Student: The target is a Fur family ferric uptake regulator from Halobacteroidaceae: MALKTEKDSKVRGIISDIRWQTDLHLTSQRKVILETLIENSDQHLSVDDIYSLIKEKNDFIGLATIYRNLDLLEELGVVVKRNFDDKSAKYEFIFGDKLKHHHLICESCGKVMEIENFLPDGLKEEVMETKEFQITDYSLQIYGYCKECRSNS

The starting minibinder is: NKRERIRQLKKAVLAQQRTLVKANKKKFKGQLKRLQQQKRDMLKQTKDPEERRKIKRAFFRAIDPVMSRYLSRLQAIFRPFRRPLQIIKRLAQQ

This is the structural model for those sequences.
Amino acid sequence: MALKTEKDSKVRGIISDIRWQTDLHLTSQRKVILETLIENSDQHLSVDDIYSLIKEKNDFIGLATIYRNLDLLEELGVVVKRNFDDKSAKYEFIFGDKLKHHHLICESCGKVMEIENFLPDGLKEEVMETKEFQITDYSLQIYGYCKECRSNS
Amino acid sequence: NKRERIRQLKKAVLAQQRTLVKANKKKFKGQLKRLQQQKRDMLKQTKDPEERRKIKRAFFRAIDPVMSRYLSRLQAIFRPFRRPLQIIKRLAQQ
């Protein structure tokens, strides 16, 4: 109960920030879509994924409406489309600090997994010493093979 | 009046931001379309399952730097507007 209440408060705060910073007009359907994206922000969701998650909440929002809202949210910089291989696009919630995601990327199937915010020990110091370059920001993209693809390479 | 001036200032900031976001998205979409077309053209040249897997893998690796640049530019677009929008918000609350 306490964890759910804290999560709901955090989600409401994020939506308030989105409304202010993008001037987004919030309909009841758009609110449900945003809540679903924020609550699952550690995952990349297809339109079908979002549709199913909304149905689990006993709500109904048609696929066409979800597509139109995702297009709008992408224009506003709230989500980014991450589908490059198949017909089903996946969307990542990127508003606020989420723009600095670090990723494990499967070179075979294209699966993208988020990892914890991580900076290798001593990297900033070594770069300053060797290149006289001051690091202010970074994003890690790590390539390899996911569990499923490791046995097939 | 004060409220209308604040509202117009916010609109101007958001319009500028949205113009930059749209331009960045258009550039990314163009780059993505070219890579997707290249992948499709290469896949039409072979029926060998292993060669097709190699083509898909190469396409996937080519997408990553394009996506990384797109996201980095989005951050660069939003960052300078954070403080002006916070200031405008405080003024609107007075």
């Amino acid at each position: 109960m306490a964890l759910k209440t804290e999560k709901d408060s955090k989600v409401r705060g994020i939506i308030s920030d989105i409304r202010w910073q993008t001037d987004l007009h919030l309909t009841s359907q758009r609110k449900v879509i945003l809540e679903t994206l924020i609550e699952n922000s550690d995952q990349h969701l297809s339109v079908d994924d979002i549709y199913s998650l909304i149905k689990e909440k006993n709500d109904f929002i048609g696929l066409a409406t979800i597509y139109r809202n995702l297009d709008l949210l992408e224009e506003l910089g709230v989500v980014v489309k991450r589908n490059f291989d198949d017909k089903s696009a996946k969307y990542e919630f990127i508003f606020g600090d989420k723009l600095k995601h670090h990723h494990l990327i499967c070179e075979s199937c294209g699966k993208v997994m988020e990892i914890e915010n991580f900076l290798p020990d001593g990297l900033k110091e070594e770069v300053m010493e060797t290149k006289e370059f001051q690091i202010t920001d970074y994003s890690l993209q790590i390539y390899g093979y996911c569990k499923e693809c490791r046995s097939n390479s | 009046n004060k409220r209308e001036r604040i509202r117009q200032l916010k609109k101007a900031v958001l319009a500028q931001q949205r113009t930059l976001v749209k331009a960045n998205k258009k550039k990314f979409k163009g780059q993505l379309k070219r890579l997707q077309q290249q992948k499709r053209d290469m896949l039409k040249q072979t029926k060998d399952p292993e060669e097709r897997r190699k083509i898909k893998r190469a396409f996937f690796r080519a997408i990553d730097p394009v996506m990384s640049r797109y996201l980095s530019r989005l951050q660069a677009i939003f960052r300078p507007f954070r403080r002006p929008l916070q200031i405008i918000k405080r003024l609107a609350q007075q």

Tutor: All structures and binding outcomes here are computed by a model, not measured.

Student: What does I88T do? The binder's Ile88, in helix 2, only grazes target Trp20.

Tutor: The ranking is essentially unchanged, so the starting design remains the baseline. Thr88 hydrogen-bonds to Trp20, but contacts lost elsewhere, with target Tyr143 and Val80, may offset that.

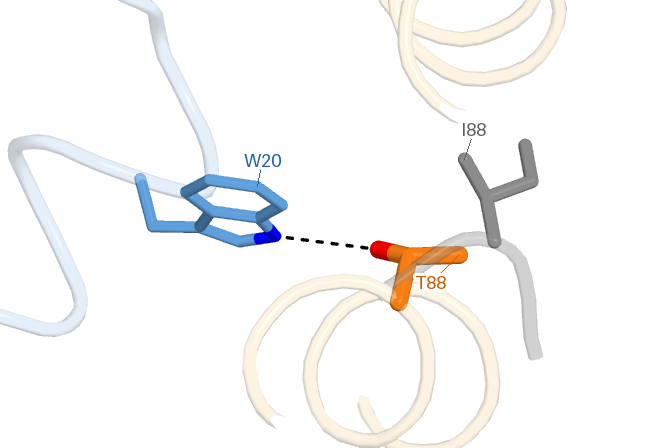
I88T beside target Trp20, with the old side chain gray, the new one orange and target residues blue. These views use one predicted model apiece and draw its polar contacts as dashes; some don't hold up in repeat predictions, and the text doesn't count them.

Student: And D64E+M67I, in helix 2? Asp64 hydrogen-bonds to target Tyr143, while Met67 lies against target Val80, Arg82 and Phe84.

Tutor: The modelled interface improves greatly, making this the baseline. Glu64 forms a salt bridge with target Arg82 and meets Ile105; Ile67 also rests on that arginine. Glutamate's extra reach plausibly helps, though the substitutions' effects cannot be separated.

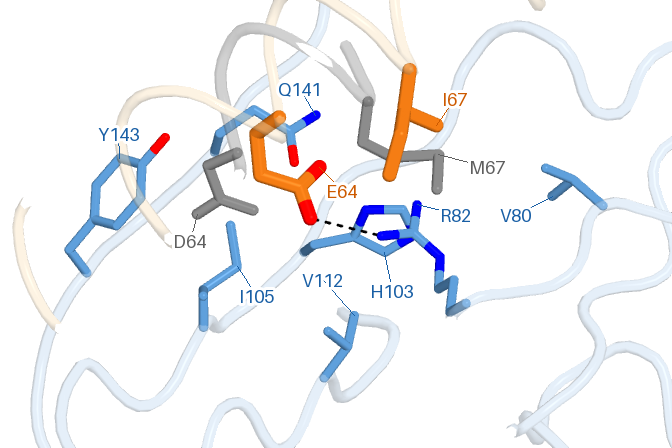
D64E+M67I near target Val80, Arg82, Ile105 and Tyr143.

Student: What about F78S+R82H, also in helix 2? Phe78 lies against target Gln21, with a backbone hydrogen bond, and the binder's own Arg82 brushes Gln21.

Tutor: It ranks far lower, and the model cannot place it reliably. Serine may be too small to replace the ring's packing, but His82 could also contribute.

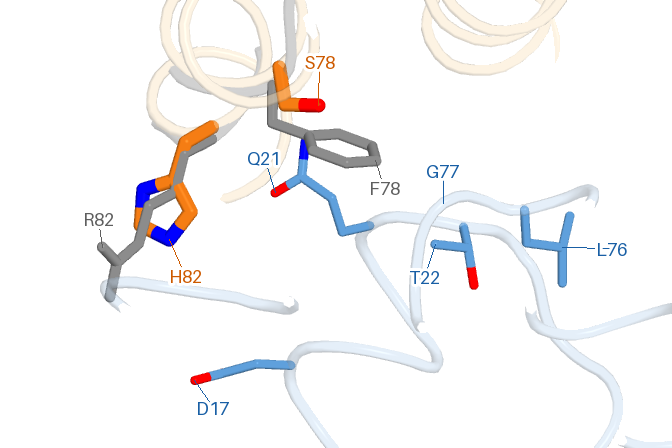
F78S+R82H overlaid on the baseline pose, near target Gln21 and Leu76.

Student: How does F60Y+L85P fare? In helix 2, Phe60 covers target Phe84, Glu107, Cys109 and Gly110, and Leu85 touches target Gln21.

Tutor: It is predicted to bind much worse. Tyr60 keeps most of those neighbours and hydrogen-bonds to target Asp85, while Pro85 makes no lasting contact. Proline disrupts helices, so it is the likelier cause, though not an isolated one.

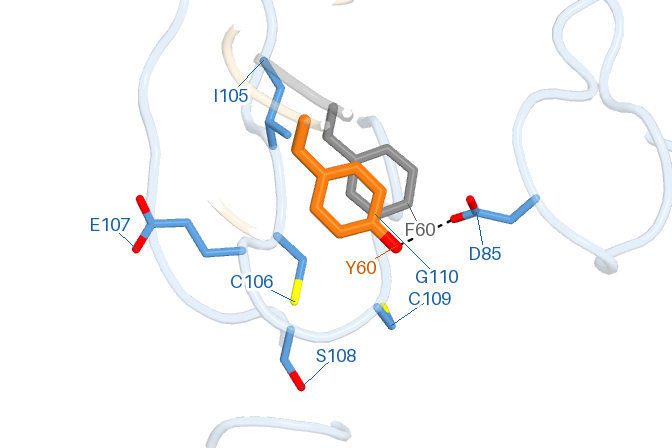
F60Y beside target Asp85, Glu107, Cys109 and Gly110.

Student: Take K25Q+E64D+L85E+K89E. Lys25, in helix 1, lies along target Glu74 and Glu75. Glu64 pairs with target Arg82, Leu85 meets Gln21, and Lys89, in helix 2, contacts Ser16 and Trp20.

Tutor: The ranking falls steeply, with no trustworthy binding arrangement. Removing lysines and adding glutamates may be unfavorable near the target's acidic residues, and Asp64 has less reach. No single substitution can be blamed.

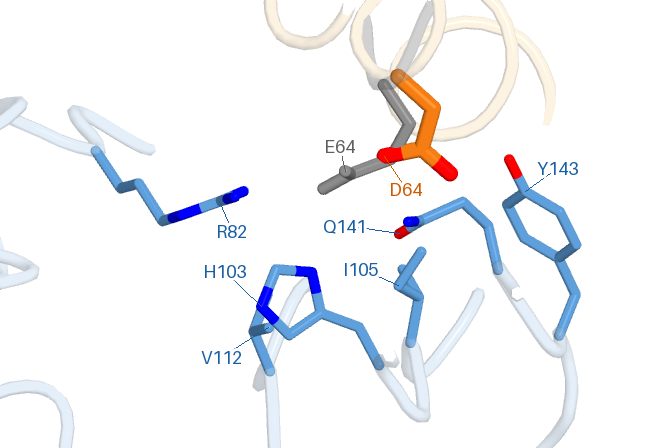
E64D overlaid on the baseline pose, near target Arg82, His103 and Ile105.

Student: What happens with K22R+E64D+L71R+L85Q? Lys22, in helix 1, skims target Glu75, and Leu71, in helix 2, sits against target Val80 and Ile94. Glu64 and Leu85 have the partners just described.

Tutor: The modelled interface deteriorates sharply. Arg22 finds no stable partner, Arg71 retains only Ile94, and Gln85 hardly reaches the target. Asp64 still pairs with target Arg82, so that bridge is not enough. Replacing hydrophobic leucines with polar residues may be costly.

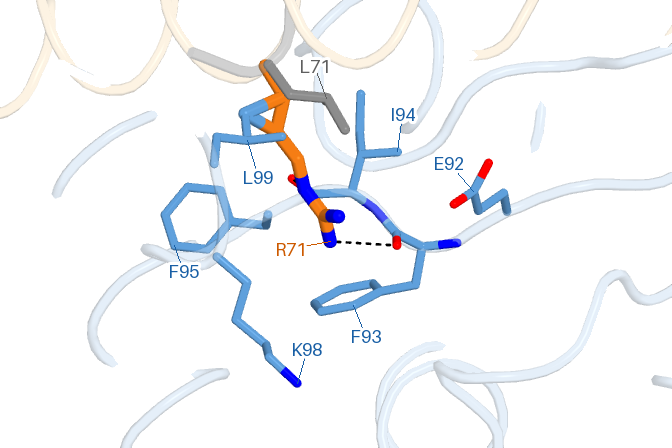
L71R near target Ile94 and Leu99, with the baseline binder overlaid on the new pose.

Student: And R57H+F78Y+F81M+A92F, all in helix 2? Arg57 forms a salt bridge with target Glu107, and Phe78 rests on Gln21. Phe81 and Ala92 lightly touch target Gln21 and Trp20, respectively.

Tutor: This variant ranks much lower. Tyr78 keeps its contacts and adds a hydrogen bond to target Leu76's backbone, and Phe92 leans on Trp20. However, mostly neutral His57 loses the salt bridge, and Met81 has no consistent contact. Those losses may outweigh the gains.

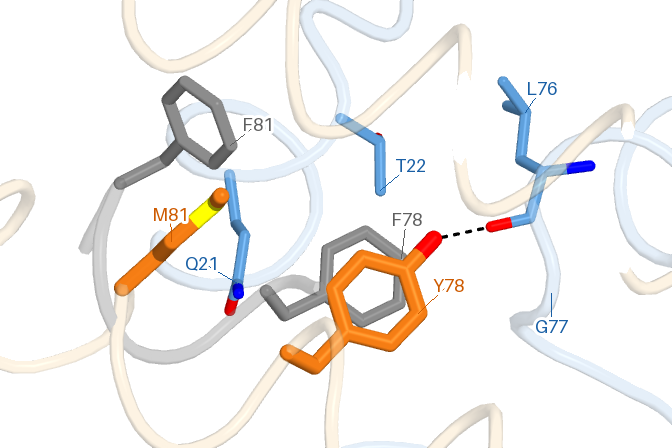
F78Y+F81M near target Gln21, Thr22, Leu76 and Gly77.

Student: What of R18L+K56R+F78V+A92I? Arg18, in helix 1, hydrogen-bonds to target Thr22's backbone, and Lys56, in helix 2, grazes target Glu107 and Ser108. Phe78 and Ala92 again face Gln21 and Trp20.

Tutor: Predicted binding is far worse. Arg56 reaches target Asp85 and Ile92 meets Trp20, but Val78 loses hold of Gln21. Leu18 cannot donate a side-chain hydrogen bond and just brushes target Leu76. Weaker anchoring around Gln21 and Thr22 is a plausible explanation.

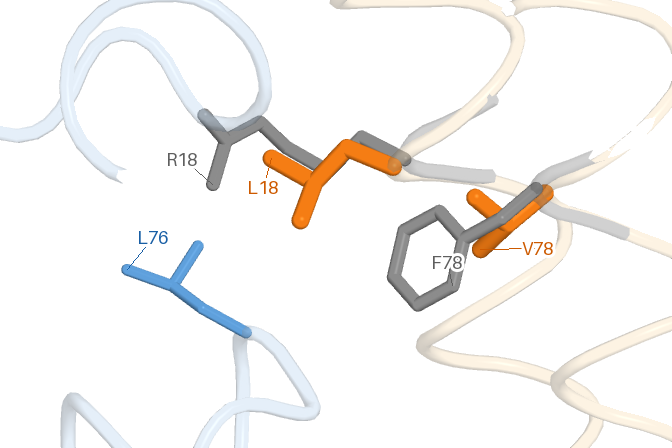
R18L+F78V near target Leu76, with the baseline binder overlaid on the new pose.

Student: How about K25R? Lys25 runs alongside target Glu74 and Glu75.

Tutor: It ranks higher and becomes the baseline. Arg25 forms a salt bridge with Glu74 while staying against Glu75, and binder Glu64 gains contact with target Tyr143. Arginine's long side chain may fit this surface better. The bridge need not be decisive, since D64E+M67I improved despite losing one here.

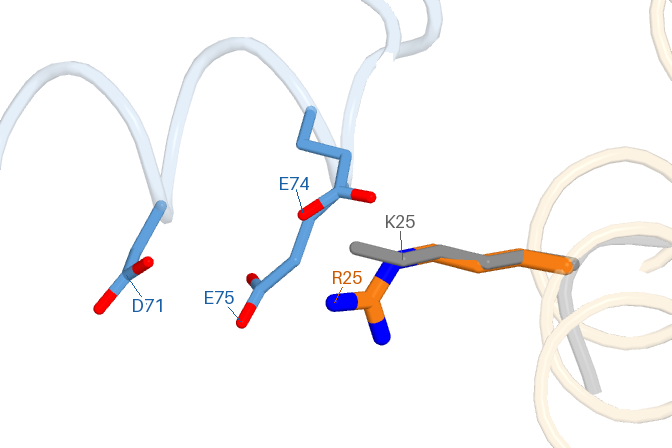
K25R beside target Asp71, Glu74 and Glu75.

Student: And K10L+L14W, in helix 1? Lys10 lies on target Trp20 and pairs with Asp23, which Leu14 also touches.

Tutor: It ranks far below the baseline, and its placement on the target is uncertain. Leu10 offers no polar group, and bulky Trp14 may crowd the Asp23 loop; either could matter.

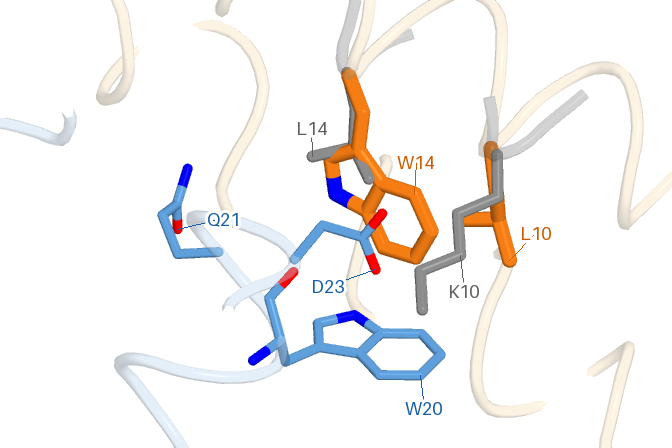
K10L+L14W overlaid on the baseline pose, near target Trp20, Gln21 and Asp23.

Student: What does K10H do to that same lysine, with its Trp20 contact and Asp23 salt bridge?

Tutor: Predicted binding stays about level, and the baseline stands. His10 rests on target Trp20 and hydrogen-bonds to its backbone, which apparently compensates for the lost bridge.

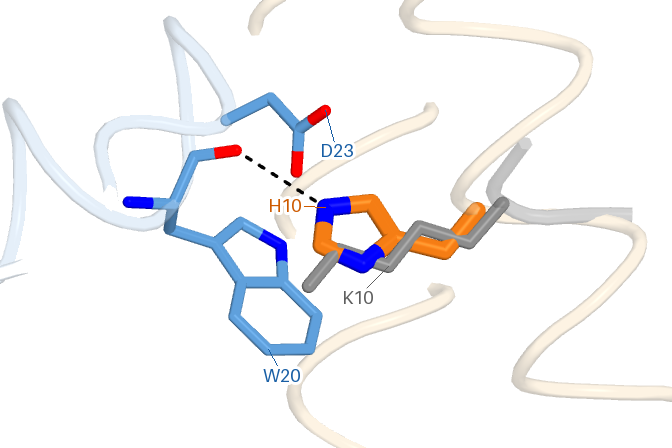
K10H beside target Trp20 and Asp23.

Student: What about F60L? Phe60 now spans target Glu107, Cys109 and Gly110.

Tutor: The ranking hardly moves, so Phe60 stays. Leu60 touches only Gly110, suggesting that the ring's wider coverage is dispensable.

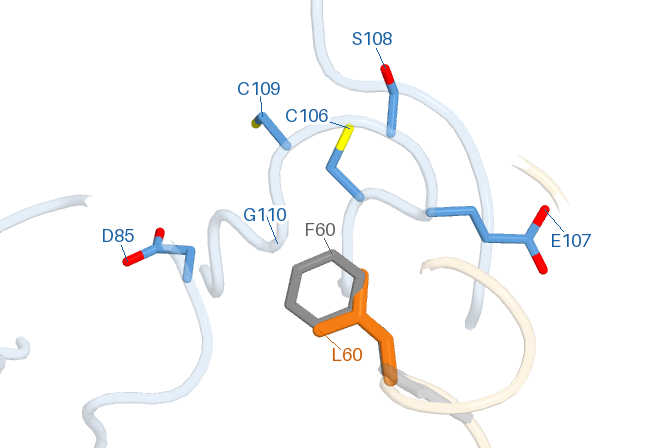
F60L beside the target loop from Glu107 to Gly110.

Student: Consider K10H+L14I+R25L+S68Q. Lys10 contacts target Trp20 and Asp23, Leu14 touches Asp23, and Arg25 pairs with Glu74. Ser68, in helix 2, has no regular partner.

Tutor: The modelled interface improves, and this becomes the baseline. His10 hydrogen-bonds to Trp20's backbone, Ile14 meets Thr22 and Asp23, and Leu25 lies against Glu74. Gln68 reaches target Gln141, as does Glu64. Broader packing may outweigh the lost salt bridges. K10H alone was neutral, so the gain probably involves the other substitutions.

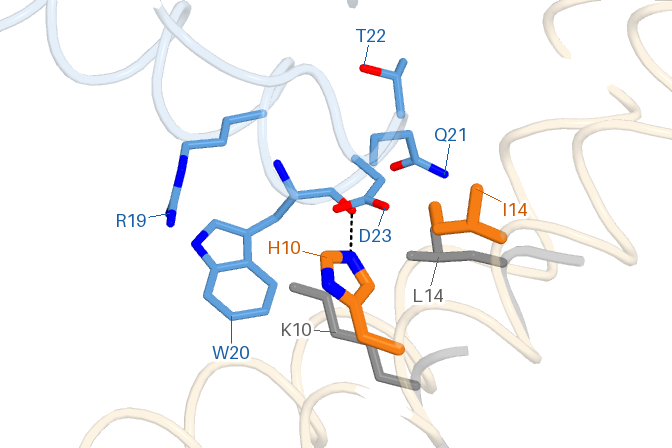
K10H+L14I near target Trp20, Thr22 and Asp23.

Student: And K22R? Lys22 currently makes no persistent contact with the target.

Tutor: It ranks about the same and is not kept. Arg22 only skims target Glu75, probably too lightly to matter.

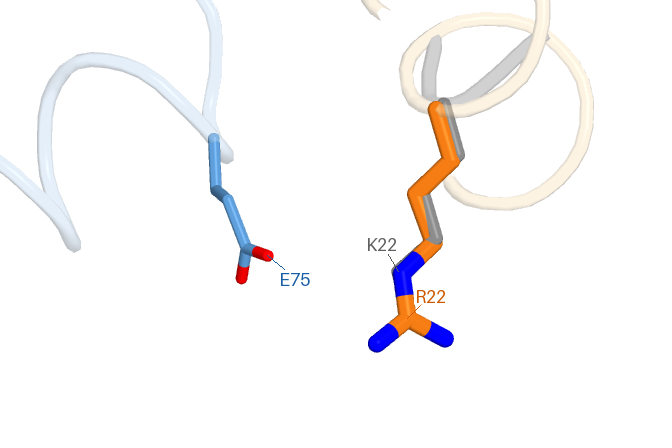
K22R beside target Glu75.

Student: How does A92H fare? Ala92 now sits against target Trp20.

Tutor: Predicted binding is little changed, so Ala92 stays. His92 touches the same tryptophan, and its larger ring appears to add little.

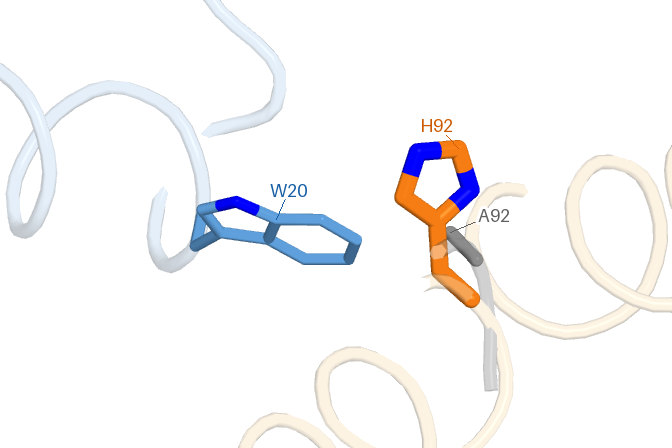
A92H beside target Trp20.

Student: Which design ranks highest overall?

Tutor: The one carrying K10H+L14I+K25L+D64E+M67I+S68Q. It has a confidently modelled interface and is predicted to bind far better than the start. Its sequence is: NKRERIRQLHKAVIAQQRTLVKANLKKFKGQLKRLQQQKRDMLKQTKDPEERRKIKRAFFRAIEPVIQRYLSRLQAIFRPFRRPLQIIKRLAQQ

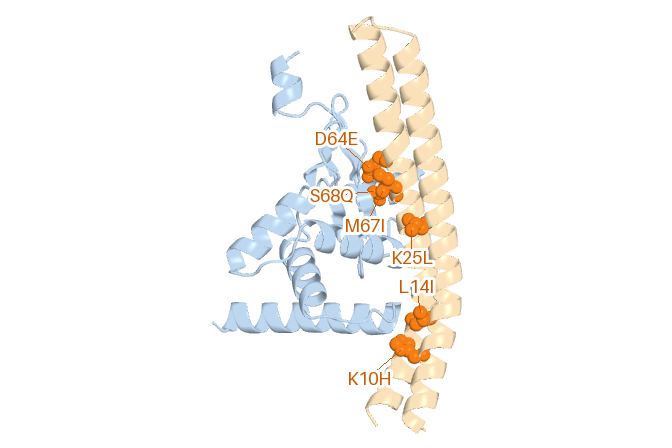
The final complex, with the target pale blue, the binder pale orange and side chains that differ from the start as orange spheres.

Student: So what does this target want from a binder?

Tutor: The predictions favor covering both its strands and its Trp20 to Asp23 stretch. On the strands, binder Glu64 pairs with target Arg82, hydrophobic Ile67 and Leu71 cover Arg82, Val80 and Ile94, and Gln68 reaches Gln141. Nearby, binder Arg57 and Arg61 face acidic Glu107.

Along the other stretch, they favor lysine or histidine at binder position 10, an aliphatic residue at 14, and hydrogen bonding from Gln17, Arg18 and Lys89. Phe78 and Leu85 supply hydrophobic bulk against target Gln21. At position 25, arginine or leucine can serve beside target Glu74. Positions 22, 60, 88 and 92 tolerate the single substitutions tried, without clear gain.

They disfavor variants that shrink position 78, put proline or polar residues at 85, charge 71, shorten Glu64, swap Lys89 for an acid, or pair Leu10 with Trp14. Those changes all came in combinations, so each individual warning remains an inference.